Engineer: The target is a bacterial HIT domain-containing protein, with this sequence: MDHVDFNCIFCAIAAKRAPAALVYESSDALAFLDIHPITQGHVLIIPKKHCRNVFDIDDASGKSAMHAARVVARAMRIGFNADGMNLFQSSERAGGQDVFHFHFHLIPRFQGDGLMARDGNDRLMRWRARGNPTPAELDAIAEKIRAQIIEDPAQSAAEDE

The starting nanobody, numbered sequentially along its chain, is: DVQLQASGGGSVQAGGSLRLSCVASQNLDRFNQMGWYRQVPGSQRERVALILLFWTQYAGSVEGRFTISRDNAKNSIYLQMNNLKPEDSAVYYCRAHNRVSYWGQGTQVTVSS

Computed backbone of the complex, before any changes:
Amino acid sequence: MDHVDFNCIFCAIAAKRAPAALVYESSDALAFLDIHPITQGHVLIIPKKHCRNVFDIDDASGKSAMHAARVVARAMRIGFNADGMNLFQSSERAGGQDVFHFHFHLIPRFQGDGLMARDGNDRLMRWRARGNPTPAELDAIAEKIRAQIIEDPAQSAAEDE
Amino acid sequence: DVQLQASGGGSVQAGGSLRLSCVASQNLDRFNQMGWYRQVPGSQRERVALILLFWTQYAGSVEGRFTISRDNAKNSIYLQMNNLKPEDSAVYYCRAHNRVSYWGQGTQVTVSS
Repeated sequence: MDHVDFNCIFCAIAAKRAPAALVYESSDALAFLDIHPITQGHVLIIPKKHCRNVFDIDDASGKSAMHAARVVARAMRIGFNADGMNLFQSSERAGGQDVFHFHFHLIPRFQGDGLMARDGNDRLMRWRARGNPTPAELDAIAEKIRAQIIEDPAQSAAEDE
Repeated sequence: DVQLQASGGGSVQAGGSLRLSCVASQNLDRFNQMGWYRQVPGSQRERVALILLFWTQYAGSVEGRFTISRDNAKNSIYLQMNNLKPEDSAVYYCRAHNRVSYWGQGTQVTVSS
């Protein structure tokens, strides 16, 4: 099966062979905290199936990743009173991709937080700072996010209804 | 059932310092986010500083001058305000949030030139 890359750290996380601060899991997607976050609550969301990026992800994997993003974003909006959210995916090095397994970045925003720079008159997505939390700190943040999740019933496996 | 009591406001000359305190009636660990806001008459309430679990955030106008902190043993958050300017004059409100926001009563800060 060419859907698993044994050298891919995100595949290892999805298979539970590498540790991660897990926030949400469905049958086909996984959400966990970035270990070098731009801000508290910087979540990565991946399909469990190895898809490189936007150019080759299948519809089912894309739908599962987007659903997970929606669930987690709502939890952070409600639980942390986030004023906004960034959701983005980068494809290939020219787009800024550095791990070649499809992943959404989900970043909670607070008005005036200064996390994005402006370049001229346009809004430029230049992230200024990254944190380096400990594994214990990441686990604590993940627990707070999990506590706010309102998970849909286990109808993910019954989506054909 | 969450009560927040803000205090520490007062009058000070420009360049001076004040420390605001906000005491919660419950353990701070139940909240996901706390912060300080300020309001002048006729304007919307604006965010001054936030404290999350391990992350703080400041409005650009106060960065480098104000510091938010917490003391879980005293169920309290603080705002240390240094190098105060007349434009910092406002009523300051503390807030604690977990699904719902709870607001303290305001404390007046007046900075004279």

Analyst: All structures and binding effects discussed here are computed, and none has been measured.

Engineer: The first trial is L52S. Leu52, in the binder's CDR2, rests against the target's Gln40 and Phe110. Does L52S weaken binding?

Analyst: Yes, it is predicted to. The variant has no reliably placed complex, so its new contacts are unknown. Serine is small and polar, and probably cannot replace the greasy surface that leucine offers to Phe110. The starting design remains the current lead.

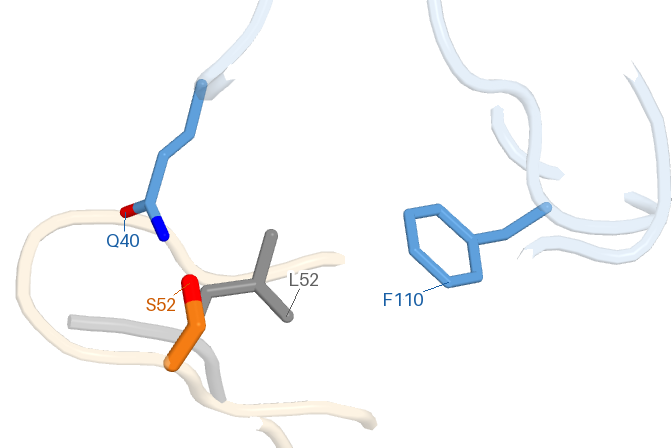
L52S laid onto the starting pose near the target's Gln40 and Phe110, with the old side chain gray, the new one orange and target residues blue. Only one of the repeated predictions is pictured each time, with dashes for its possible hydrogen bonds; the text counts only contacts that most of the models share.

Engineer: Trp55, also in CDR2, lies against the target's Ile38, Thr39, Gln40 and Gly131. Is W55G predicted to strengthen or weaken binding?

Analyst: To weaken it, again without a dependable binding pose. Glycine removes the whole side chain and lets the backbone move more freely, so the loop may lose both contact and shape. The mutation is dropped.

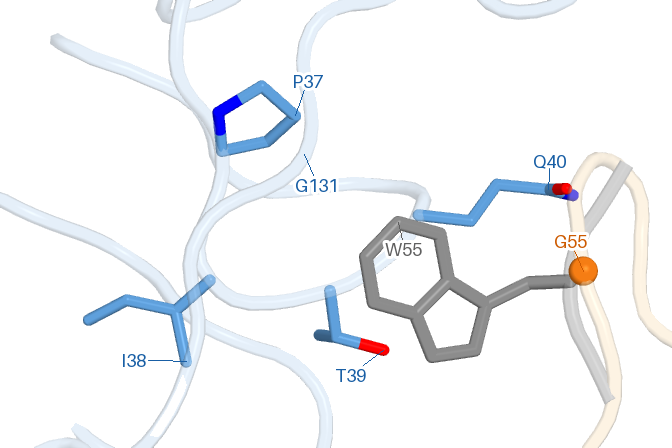
W55G laid onto the starting pose, with the target's Pro37, Ile38, Thr39, Gln40 and Gly131.

Engineer: Next comes L52I/R99Y. Leu52 touches the target's Gln40 and Phe110. Arg99, in CDR3, lies along the target's Ile78 and Gln148, and hydrogen-bonds to Gln148 and the backbone of Ala147. Is this a favourable change for binding?

Analyst: No, it is predicted to be unfavourable, and how the variant would sit is uncertain. Isoleucine branches closer to the backbone than leucine, while tyrosine lacks arginine's flexible reach and charge. Either could disturb the fit, and neither is kept.

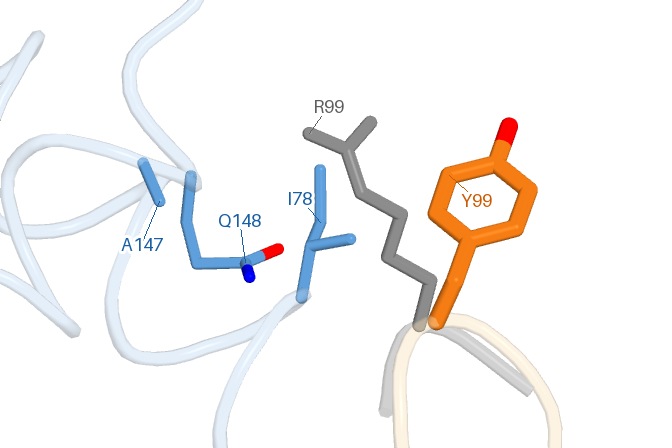
R99Y, from L52I/R99Y, laid onto the starting pose near the target's Ile78, Ala147 and Gln148.

Engineer: In L28I/Q57F, Leu28 of CDR1 has no lasting contact with the target, and Gln57 of CDR2 only grazes the target's Phe110 and Asp113. Is this an improvement or a regression over the current lead?

Analyst: A predicted improvement, and the pair is carried forward. Phe57 settles against the target's Phe110, Gly112 and Asp113, and the binder's Trp55 picks up contact with the target's Arg130. Ile28 still makes no consistent contact. A broad ring covering that target loop is a plausible explanation, but the two mutations arrive together, so neither can take the credit alone.

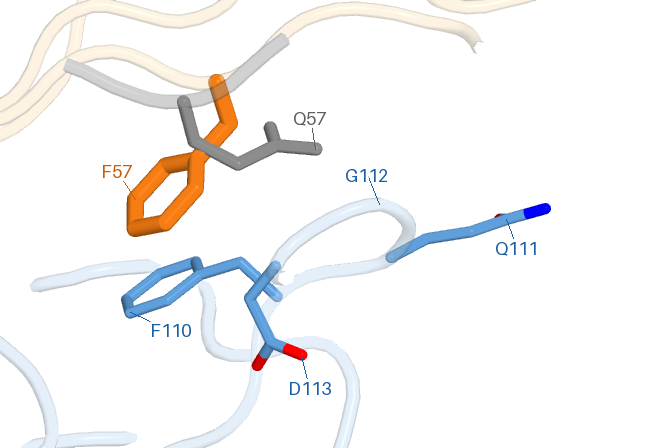
Q57F, from L28I/Q57F, beside the target's Phe110, Gln111, Gly112 and Asp113.

Engineer: Ser101, in CDR3, makes no regular contact with the target. Suppose I say S101G would impair recognition. True?

Analyst: Not true; recognition is predicted to improve, and S101G joins the current lead. Gly101 has no persistent target contact either, so the contacts do not explain the gain. Glycine allows backbone angles that other residues resist, which might help CDR3 settle, but that is conjecture.

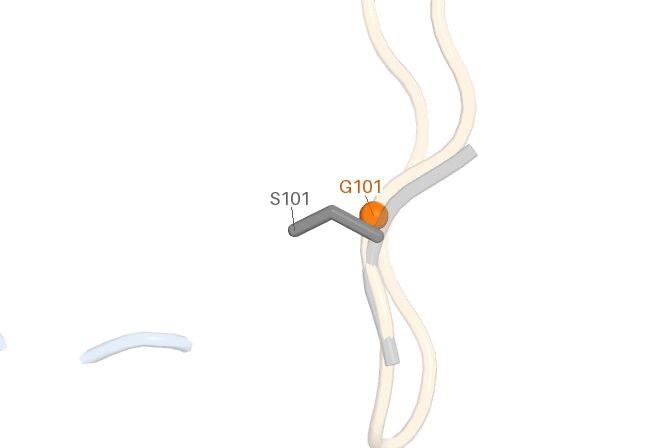
S101G, with no target residue close enough to be drawn.

Engineer: Tyr58, in CDR2, just brushes the target's Gly112. Is binding enhanced by Y58F?

Analyst: No, predicted binding is essentially unaltered. Phe58 brushes Gly112 in the same way. The mutation removes only a hydroxyl group, which seems to contribute little at this edge of the interface. The current lead keeps Tyr58.

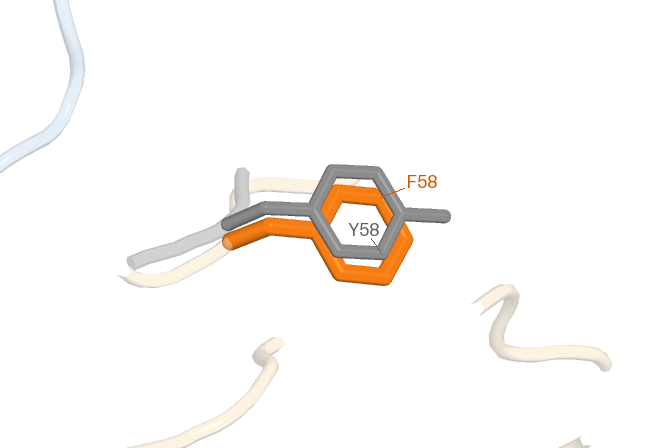
Y58F, with no target residue near enough to appear.

Engineer: Leu50, in CDR2, presses against the target's Phe110. Does L50Q weaken binding?

Analyst: Yes, by a large margin in the prediction. Gln50 still reaches Phe110, but the binder's Gln33 loses its hydrogen bond to the backbone of the target's Phe80. The likely trouble is a polar amide placed against a nonpolar ring, where it gives up water without gaining a good partner. Touching the same residue need not mean touching it as favourably. Leu50 stays.

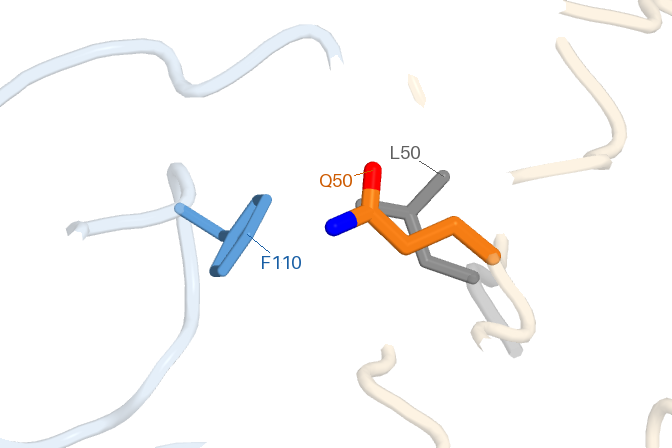
L50Q next to the target's Phe110.

Engineer: Now T56G/R99Y. Thr56, in CDR2, has no stable target contact. In the current lead, Arg99 lies against the target's Ile78 and Gln148 and hydrogen-bonds to the latter. Should this variant strengthen or weaken binding?

Analyst: It is predicted to weaken it greatly, so both mutations are discarded. Tyr99 keeps only the contact with Ile78, and Gly56 makes no lasting contact. The binder's Asn98 also loses its hydrogen bond to Gln148, and its Phe57 comes away from the target's Phe110. Losing the bonds to Gln148 probably hurts, but glycine may also loosen CDR2. Both variants containing Tyr99 fare worse, though each carries a second mutation that could be responsible.

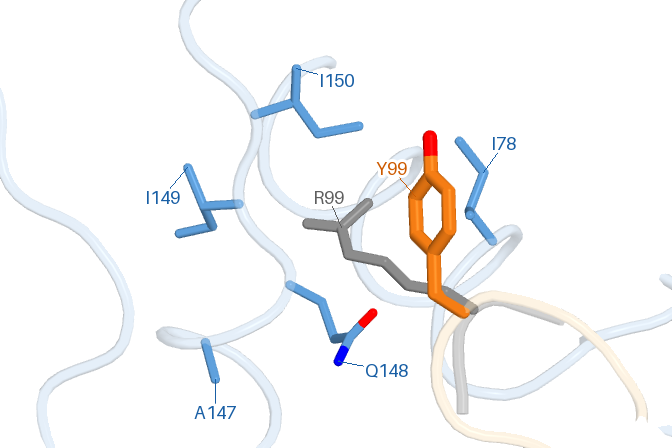
R99Y, from T56G/R99Y, with the target's Ile78, Ala147, Gln148, Ile149 and Ile150.

Engineer: The binder's Trp55 now sits against the target's Pro37, Thr39 and Gln40. Would W55Q be a favourable change?

Analyst: It is predicted to be neutral, neither favourable nor harmful. Gln55 keeps contact with Thr39 and Gln40 and adds a hydrogen bond to the Gln40 backbone. Elsewhere, the binder's Gln33 gains contact with the target's Asn81, including a bond to its backbone, while the binder's Leu53 loses touch with the target's Ala140. Taken with W55G, this suggests the position needs a side chain that reaches the target loop, though not necessarily an aromatic one. The current lead retains Trp55.

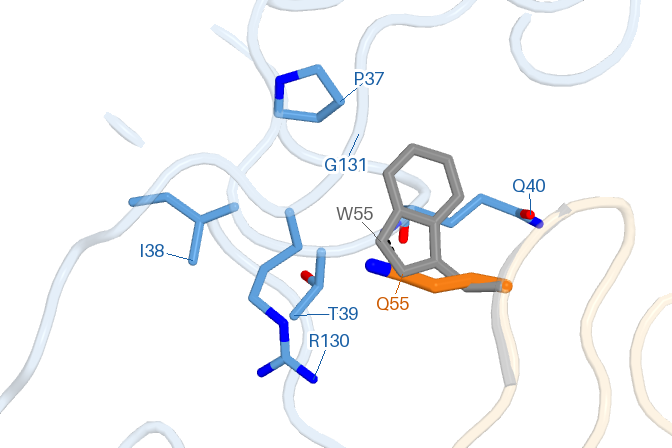
W55Q among the target's Pro37, Ile38, Thr39, Gln40, Arg130 and Gly131.

Engineer: Asn32, in CDR1, nestles against the target's Gly79 and Phe80 and hydrogen-bonds to the Gly79 backbone. Is N32F an improvement or a regression?

Analyst: A large predicted regression, and it is set aside. Phe32 touches Gly79 and Phe80 and extends to the target's Lys144 and Gln148, but the hydrogen bond is gone. The binder's Leu53 also loses contact with the target's Ala140. The added nonpolar surface apparently cannot make up for a small amide that pairs with the target's backbone.

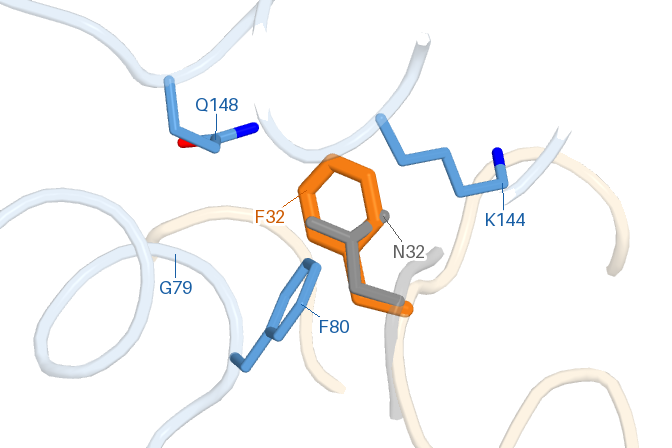
N32F with the target's Gly79, Phe80, Lys144 and Gln148.

Engineer: Leu53, in CDR2, leans on a target helix at Ala140, Ile141 and Lys144, and its backbone hydrogen-bonds to the target's Gln40. Is it true that L53H would impair recognition?

Analyst: True, and the predicted impairment is severe. His53 keeps the backbone bond and the contact with Lys144, but loses Ala140 and Ile141. The binder's Asn98 also loses its bond to the target's Gln148. A flat, polar ring seems poorly suited to this nonpolar patch of helix, so Leu53 stays.

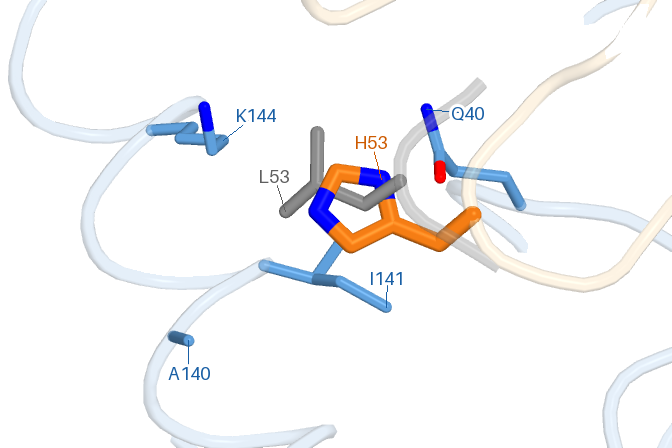
L53H near the target's Gln40, Ala140, Ile141 and Lys144.

Engineer: L53F replaces the same leucine, with its three helix contacts and its backbone bond. Is binding enhanced?

Analyst: No, it is predicted to be diminished, though less than with histidine. Phe53 preserves all those interactions and also reaches the target's Glu137, while the binder's Phe54 gains contact with the target's Pro133. The contacts alone do not account for the decline. Both rings do worse than leucine, so I infer that the site cares about shape as well as greasiness. The current lead is unchanged.

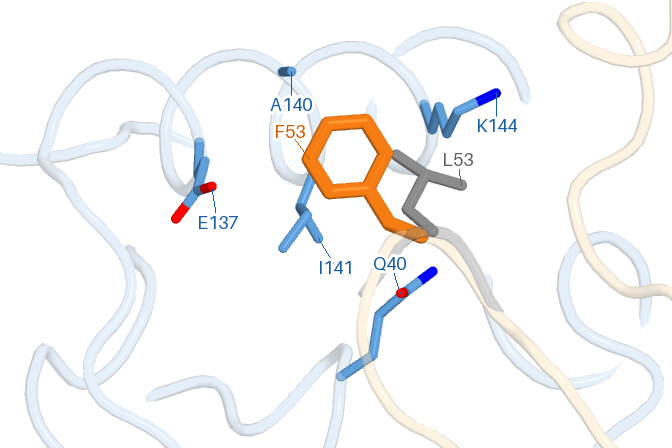
L53F with the target's Gln40, Glu137, Ala140, Ile141 and Lys144.

Engineer: In N32I/F54V, Asn32 starts out touching the target's Gly79 and Phe80, bonded to the Gly79 backbone. Phe54, in CDR2, touches the target's Glu137 and Ile141, and its backbone bonds to the target's Gln40. Does the pair weaken binding?

Analyst: Yes, the predicted loss is large, and neither mutation is kept. Ile32 touches Gly79, Phe80 and the target's Lys144 but cannot make the hydrogen bond. Val54 keeps its backbone bond and the Glu137 contact, yet no longer reaches Ile141. The binder's Leu53 trades contact with Ala140 for contact with Gln40. The missing Gly79 bond echoes N32F, but reduced coverage of the helix could matter too.

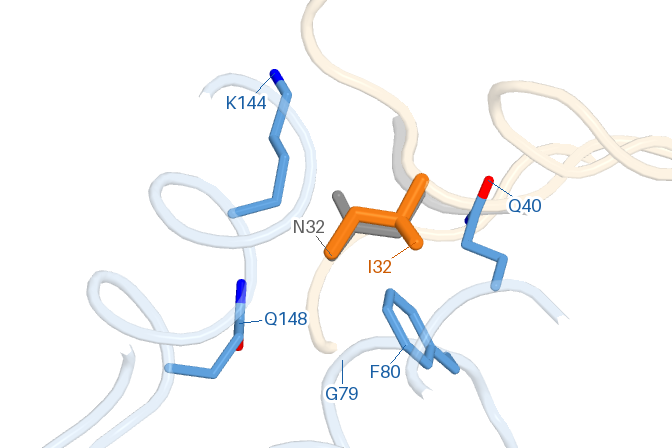
N32I, from N32I/F54V, with the target's Gln40, Gly79, Phe80, Lys144 and Gln148.

Engineer: R99G removes the binder side chain that lies along the target's Ile78 and Gln148 and hydrogen-bonds to Gln148. Is it predicted to strengthen or weaken binding?

Analyst: To weaken it. Gly99 has only glancing contact with the target's Ile78, Gly79 and Gln148, and the hydrogen bond disappears. As a single mutation, this gives cleaner evidence than the tyrosine pairs that arginine contributes, probably through both its long nonpolar stem and its polar tip. Arg99 stays.

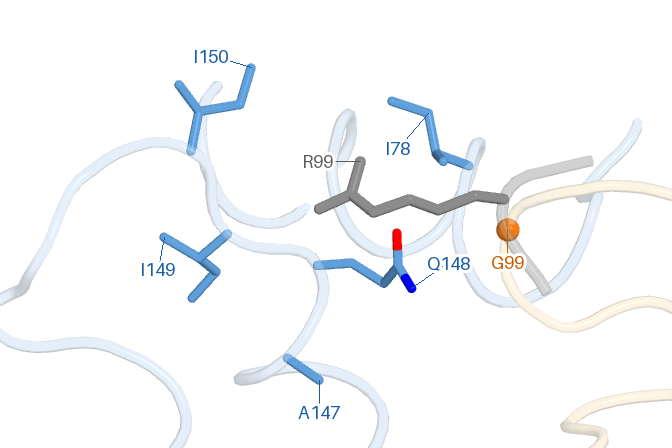
R99G near the target's Ile78, Ala147, Gln148, Ile149 and Ile150.

Engineer: L50F returns to the binder leucine that presses against the target's Phe110. Is it a favourable change?

Analyst: Yes, it is predicted to be favourable, and it enters the current lead. Phe50 also meets Phe110, and its neighbours rearrange. The backbone hydrogen bond to the target's Gln40 passes from the binder's Leu53 to Leu52, while side-on contact with Gln40 passes the other way. Leu52 gains contact with the target's Phe80 as the binder's Asn32 loses it. A larger nonpolar face probably suits Phe110, which also fits the poor result with glutamine.

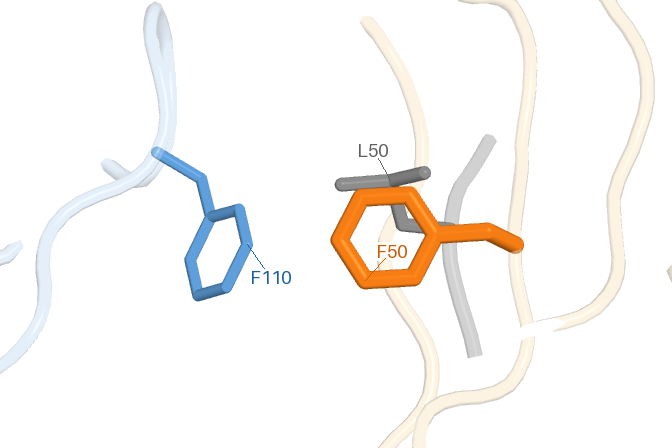
L50F beside the target's Phe110.

Engineer: Which design is best overall?

Analyst: The one carrying L28I/L50F/Q57F/S101G. It is predicted to bind far better than the starting design, and its interface is modelled with confidence. Its sequence is: DVQLQASGGGSVQAGGSLRLSCVASQNIDRFNQMGWYRQVPGSQRERVAFILLFWTFYAGSVEGRFTISRDNAKNSIYLQMNNLKPEDSAVYYCRAHNRVGYWGQGTQVTVSS

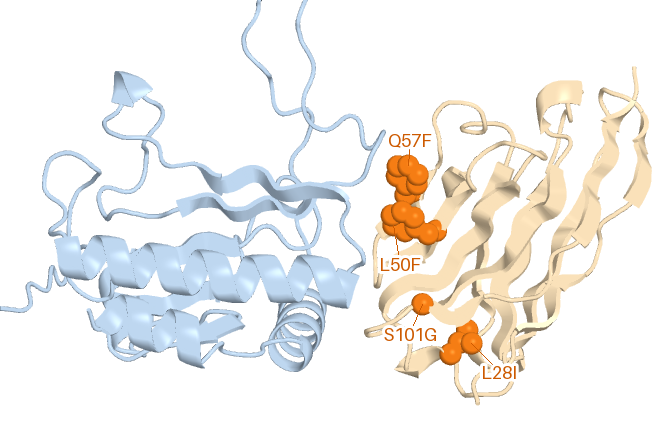
The whole final complex, with the target pale blue, the binder pale orange and the side chains that differ from the start as orange spheres.

Engineer: What does this target want from a binder?

Analyst: The predictions favour a nonpolar CDR2 surface supported by well-placed hydrogen bonds. Around the target's Phe110, they favour phenylalanine at binder position 50 and leucine at 52. Phenylalanine at 57 covers the adjoining Gln111 to Asp113, although its benefit appears only alongside L28I. Against the target helix bearing Ile141, they favour leucine at 53, with Phe54 beside it. Position 55 accepts tryptophan or glutamine against the target's Gln40.

On the polar side, they favour a small amide at binder position 32 for the target's Gly79 backbone, and arginine at 99 for its Ile78 and Gln148. The binder's Gln33, Arg47, His97 and Asn98 are never varied, but in the final model they bond to the target's Phe80 backbone, Asp83, Ile78 backbone and Gln148, respectively. Glycine is favoured at 101 for reasons the contacts leave open.

The predictions argue against glutamine at 50, serine at 52, rings at 53, nonpolar replacements at 32, and glycine at 55 or 99. Touching more of this target is not enough when the side chain's shape or chemistry fits the spot less well.